Shaping a minibinder against an iron-only hydrogenase system regulator

The target, a bacterial iron-only hydrogenase system regulator (possibly just one domain of it): MKHSTIMAILIDQRTDAAPEVQKVLTDNGCLISTRLGMHESSSCAEEGMIILDLVGSQAEVAELQEALTEIEGVKVKSMELDFE

The starting design, a 94-residue minibinder: GIETKIRIIKYKGKIFQVLLIFEELPEEERKPEIPELDLPYDKEEMDEVFKTEDEFIEFIGYLLIKLKPIVKKYKSKGFRVRAPLEYLGDEKNN

The site lies mostly on the target's strands. Binder residues 36 to 41 form a strand that pairs with the target from Arg35 to Ser41. The binder's second helix lies across a greasy patch including target Leu36, Met38, Met49, Ile51 and Met79, flanked by the charged Asp53 and Lys77. All structures and outcomes here are computed, not measured. Each trial changes the binder and is compared with the running best, initially the starting design.

1. With threonine in place of Pro40, arginine in place of Lys43 and valine in place of Leu64, is the binder tighter or looser? Prediction: looser. Arg43 gains a salt bridge to target Glu40, but Thr40 only grazes target His39. On the helix, the shorter Val64 keeps target Leu36 and loses Thr34 and Ile51. The thinner packing may outweigh the new charge pair.

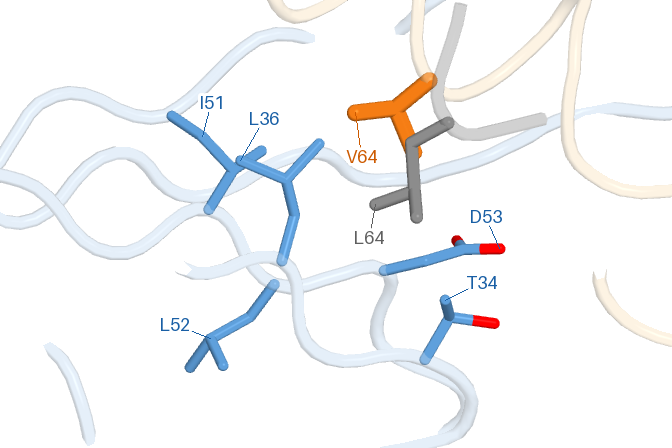
Valine in place of Leu64 near target Thr34, Leu36 and Ile51, with the old side chain gray, the new one orange and target residues blue. Here and below, any dashes link polar atoms that lie close in one sampled model; the discussion ignores those that don't recur across predictions.

2. Quick check on tyrosine in place of Pro40 and valine in place of Leu63: gain, loss or wash? Prediction: gain. Tyr40 rests against target His39 as proline did, and binder Leu39 adds a backbone hydrogen bond to that histidine. Position 63 has no lasting target contact either way. An aromatic ring beside histidine is a plausible reason, though neither change is tested alone. Both carry forward.

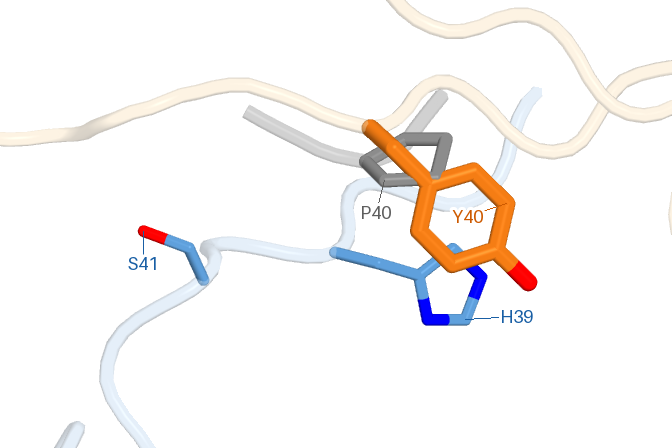
Tyrosine in place of Pro40, with target His39 and Ser41.

3. Is a variant with glutamine in place of Glu36 and methionine in place of Ile60 going to bind worse? Prediction: no, about equally. Gln36 still hydrogen-bonds to target Arg35, but loses the backbone pairing there and the contact with Thr34. Met60 stays on target Met38 and trades Leu36 for Ile51. These look like even exchanges, and neither change is kept.

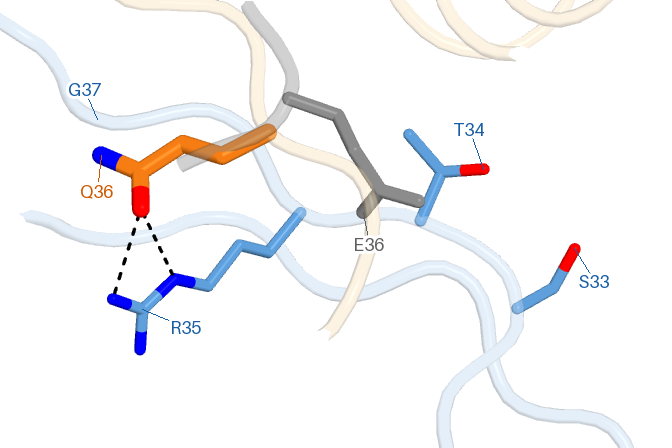
Glutamine in place of Glu36, with target Thr34 and Arg35.

4. Do tyrosine in place of Glu53 and phenylalanine in place of Glu58 make the complex less stable? Prediction: yes, much less stable. Tyr53 touches target Met49 but gives up the salt bridge to Lys77. Phe58 keeps target Met79 and loses Leu81. This end of the helix seems better served by acids than by rings, with the broken charge pair a likely cost.

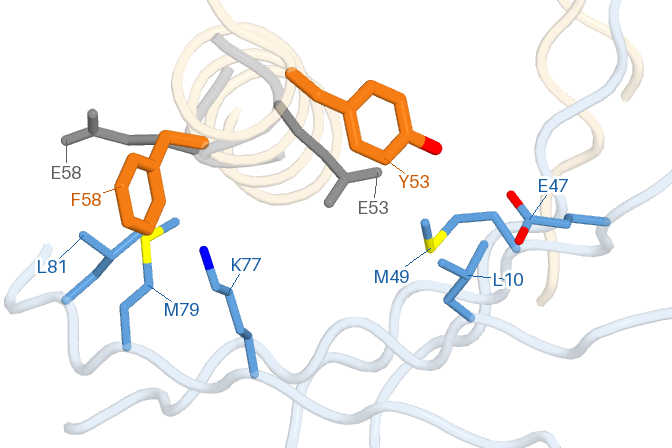
Tyrosine in place of Glu53 and phenylalanine in place of Glu58, near target Met49, Lys77, Met79 and Leu81.

5. Is binding preserved with methionine in place of Ile60 and phenylalanine in place of Tyr62? Prediction: yes, essentially preserved. Met60 holds target Met38 while letting go of Leu36. Phe62 sits against target Phe83 just as tyrosine does, suggesting that the hydroxyl adds little. The running best stands.

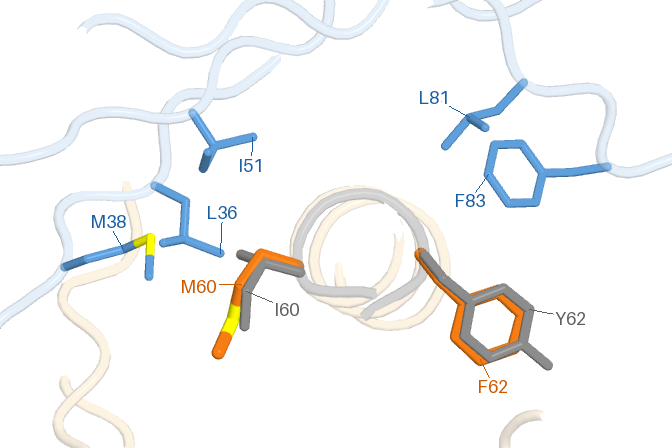
Methionine in place of Ile60 and phenylalanine in place of Tyr62, with target Leu36, Met38 and Phe83.

6. Do lysine in place of Glu58, phenylalanine in place of Tyr62 and arginine in place of Lys68 give a tighter or a looser binder? Prediction: looser. Lys58 loses target Leu81, and Phe62 now leaves Phe83 and only brushes Leu81. Arg68 keeps the salt bridge to target Asp53 but drops the hydrogen bond to Ser33. Since Phe62 was tolerated in trial 5, suspicion falls on the other two changes.

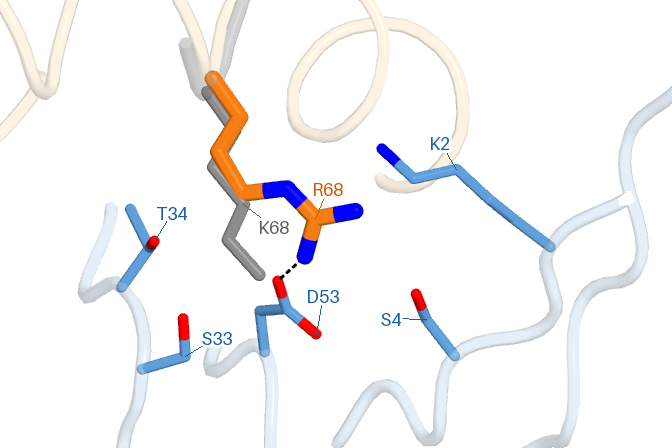
Arginine in place of Lys68, with target Ser33 and Asp53.

7. Gain, loss or wash for glutamine in place of Glu36, alanine in place of Glu55 and methionine in place of Ile60? Prediction: wash. Gln36 merely leans on target Arg35, without glutamate's hydrogen bonds, and Met60 again swaps target Leu36 for Ile51. Position 55 stays clear of the target, consistent with an outcome like that of trial 3. Nothing is kept.

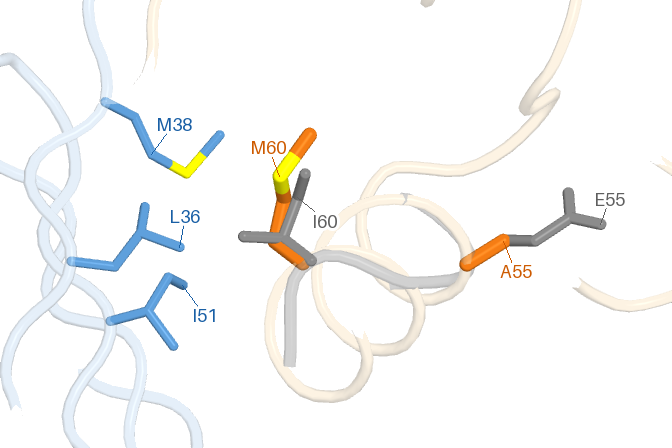
Methionine in place of Ile60 and alanine in place of Glu55, with target Leu36, Met38 and Ile51.

8. Will histidine in place of Leu37 and threonine in place of Lys72 make binding worse? Prediction: yes, worse. His37 preserves the strand pairing and the contact with target Leu36, and adds Thr34. Thr72, however, no longer reaches the backbone of target Ser33, which lysine hydrogen-bonds. That loss may matter, as may putting a polar ring against a leucine.

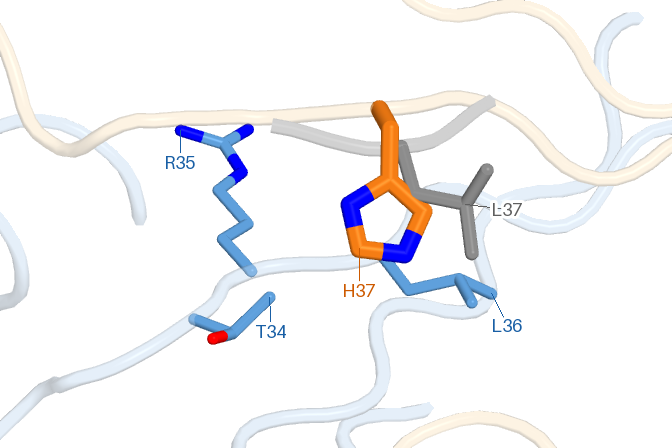
Histidine in place of Leu37, with target Thr34, Arg35 and Leu36.

9. Is the association less stable with alanine in place of Leu39, methionine in place of Ile60 and arginine in place of Tyr62? Prediction: no, it is more stable. Ala39 gives up packing on target Leu36 and Met38 but keeps its backbone bonds. Met60 now covers both of those residues plus Ile51, perhaps using room the leucine vacates. Arg62 retains target Phe83, adds Leu81 and hydrogen-bonds to the backbone of Asp82. Earlier Met60 variants made no headway, so the gain probably needs one or both of its new companions. All three carry forward.

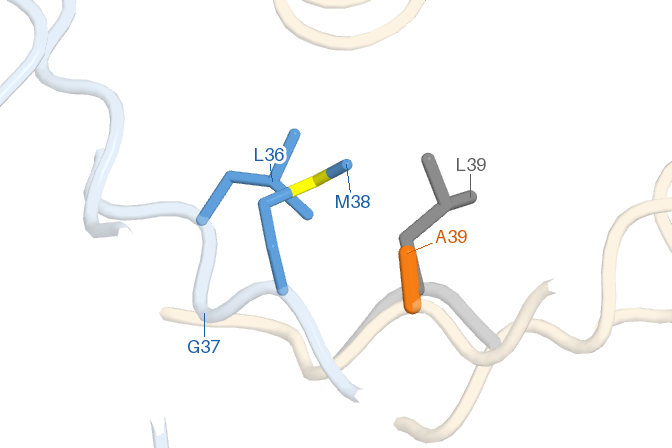
Alanine in place of Leu39, with target Leu36, Gly37 and Met38.

10. Does binding hold up with glutamate in place of Ile57 and lysine in place of Ile65? Prediction: no, it is greatly reduced. Both form salt bridges, Glu57 with target Lys77 and Lys65 with target Asp53. Yet Glu57 loses target Met79 and sets a charge against Ala8 and Met49, while Lys65 loses target Ile6. Stripping water from charges on a greasy surface probably costs more than the bridges repay.

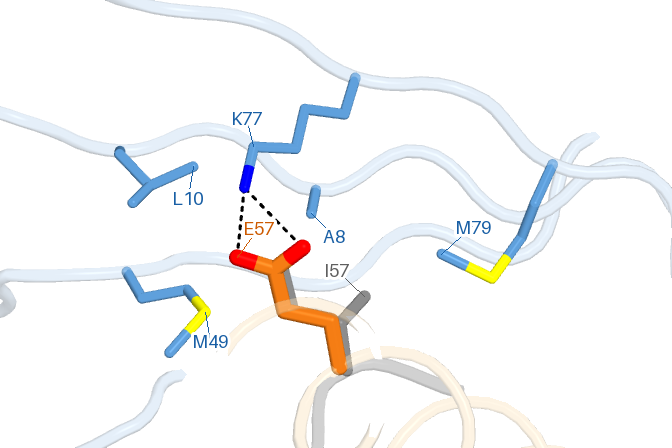
Glutamate in place of Ile57, with target Ala8, Met49, Lys77 and Met79.

11. Tighter or looser with leucine in place of Glu36 and phenylalanine in place of Glu58? Prediction: looser. Leu36 still lies against target Arg35, and Phe58 against target Met79 and Leu81, so the contacts do not explain the drop. This is, however, another setback for a variant that replaces Glu58.

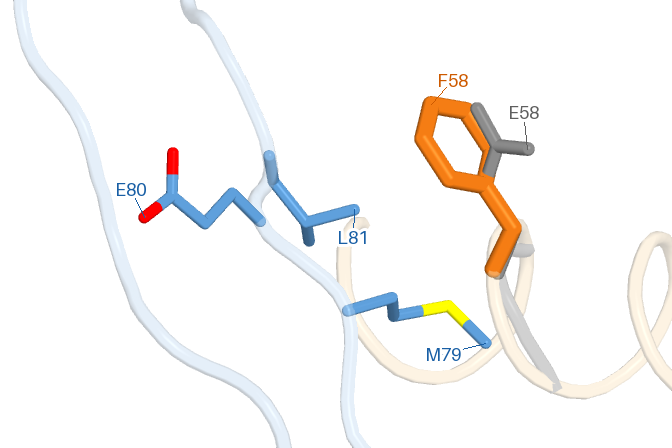
Phenylalanine in place of Glu58, with target Met79 and Leu81.

12. What about phenylalanine in place of Tyr41, valine in place of Leu64 and aspartate in place of Ile65: gain, loss or wash? Prediction: loss. Phe41 keeps tyrosine's contacts along target Met38 to Ser41, and this time Val64 keeps leucine's partners too. Asp65 holds only target Phe83, losing Ser4 and Ile6. A short acid in a hydrophobic spot, near target Asp53, is the likeliest cause.

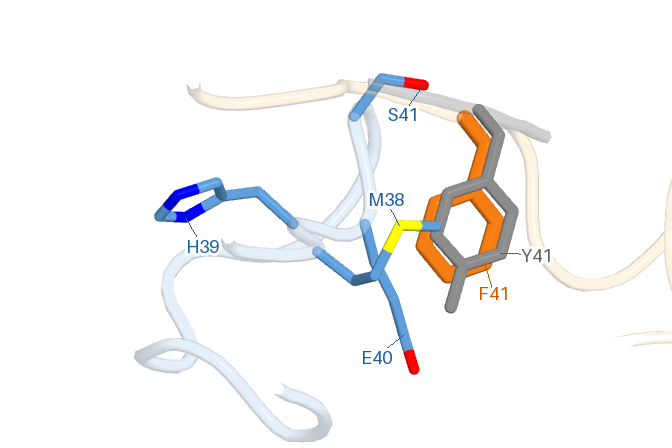
Phenylalanine in place of Tyr41, with target Met38, His39, Glu40 and Ser41.

13. Is binding going to suffer with phenylalanine in place of Glu36 and tryptophan in place of Leu37? Prediction: no, it is about equal. Phe36 rests on target Arg35 as glutamate does. Trp37 maintains the backbone pairing and the contact with target Leu36, and adds Thr34. This end of the strand appears to accept bulk without rewarding it, and the running best stays.

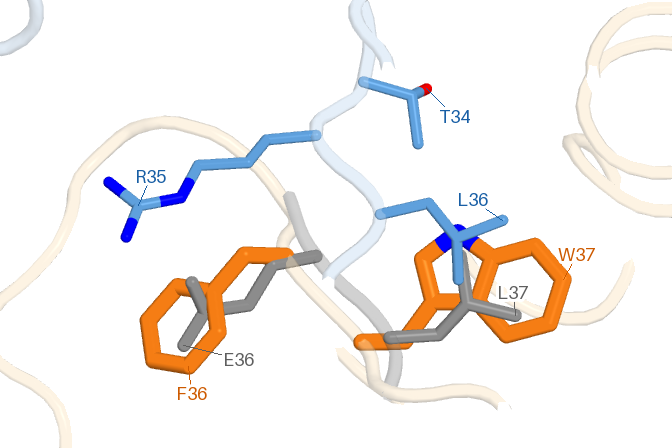
Phenylalanine in place of Glu36 and tryptophan in place of Leu37, with target Thr34, Arg35 and Leu36.

14. Do threonine in place of Asp38, glutamine in place of Tyr40 and methionine in place of Phe56 destabilize the complex? Prediction: yes, it is less stable. Thr38 removes a negative charge near target Glu47 but forfeits the hydrogen bond to target His39, and Gln40 hardly meets that histidine. Met56 moves from target Met38 to Met49. A slacker hold on the histidine is a reasonable explanation.

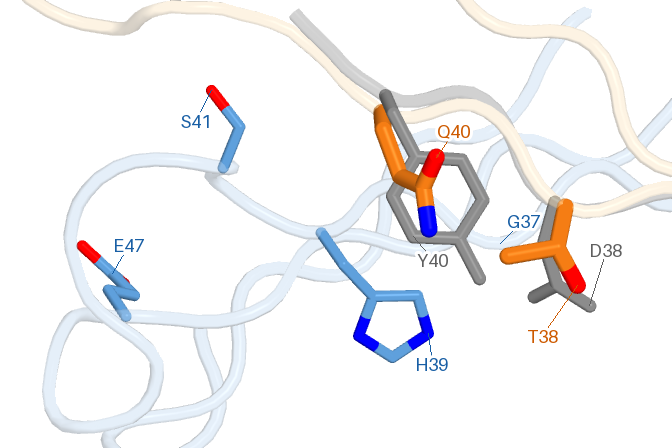
Threonine in place of Asp38 and glutamine in place of Tyr40, with target His39 and Glu47.

15. Is binding preserved with asparagine in place of Leu37 and phenylalanine in place of Asp38? Prediction: no, it falls sharply. Asn37 still hydrogen-bonds to target Arg35, but no longer backbone to backbone, and binder Pro35 loses its own backbone bond there. Phe38 lies against target Gly37 and His39 without aspartate's hydrogen bond. The paired strand seems to fray at this end.

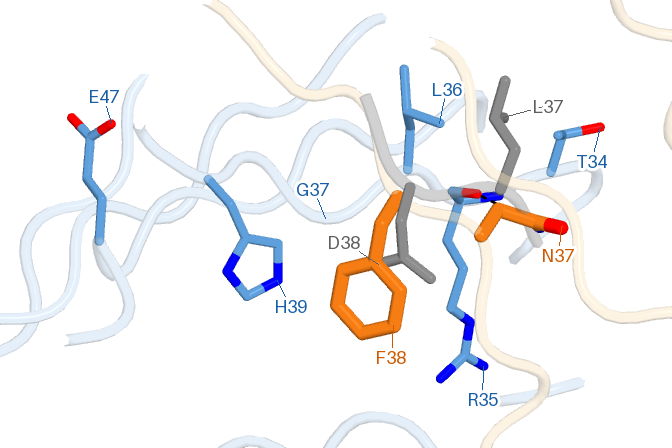
Asparagine in place of Leu37 and phenylalanine in place of Asp38, with target Arg35, Gly37 and His39.

16. With asparagine in place of Asp38 and serine in place of Lys75, is the binder tighter or looser? Prediction: tighter. Asn38 keeps the hydrogen bond to target His39 while shedding the charge near target Glu47. Threonine and phenylalanine also removed that charge, but lost the bond. Position 75 makes no lasting target contact before or after, so asparagine is the likelier contributor. Both changes are kept.

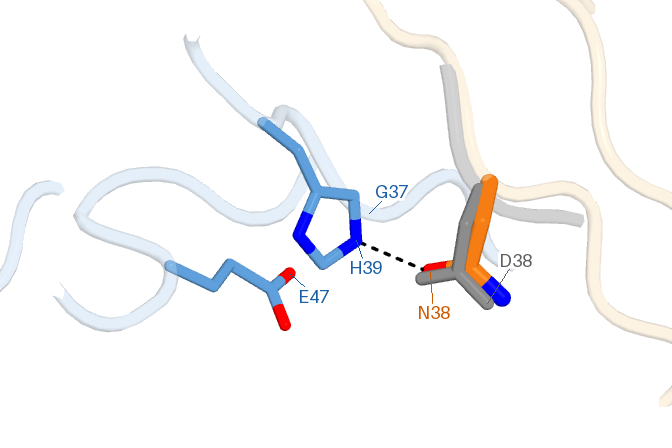
Asparagine in place of Asp38, with target Gly37, His39 and Glu47.

The overall best comes from trial 16 and carries Asn38, Ala39, Tyr40, Met60, Arg62, Val63 and Ser75. It is predicted to bind far better than the starting design, with a confidently modelled interface.

Its sequence: GIETKIRIIKYKGKIFQVLLIFEELPEEERKPEIPELNAYYDKEEMDEVFKTEDEFIEFMGRVLIKLKPIVKKYSSKGFRVRAPLEYLGDEKNN

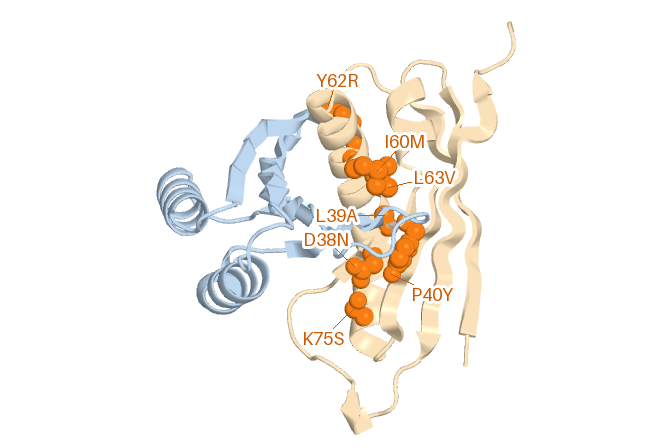
The final complex, with the target pale blue, the binder pale orange and the side chains that differ from the start as orange spheres.

So what does this target want? Changes always came in groups, so single-position advice is inference. The predictions favor a binder strand whose residues 37, 39 and 41 pair with the target's backbone from Arg35 to Ser41. Position 37 does best with a hydrophobic side chain, and 39 can be small when paired with Met60. Around target His39, they favor a neutral hydrogen-bonding residue at binder position 38 and an aromatic ring at 40.

On the helix, the predictions favor hydrophobic side chains at 56, 57, 60, 64 and 65, with polar anchors around them: Glu53 and Asp54 for target Lys77, Arg62 for the backbone of target Asp82, and Lys68 and Lys72 for target Ser33, the former also bridging to Asp53. Binder Glu58 is best left alone. They argue against charges at 57 or 65, even ones that form salt bridges, and against giving up the strand pairing or the hydrogen bond to target His39 for extra packing.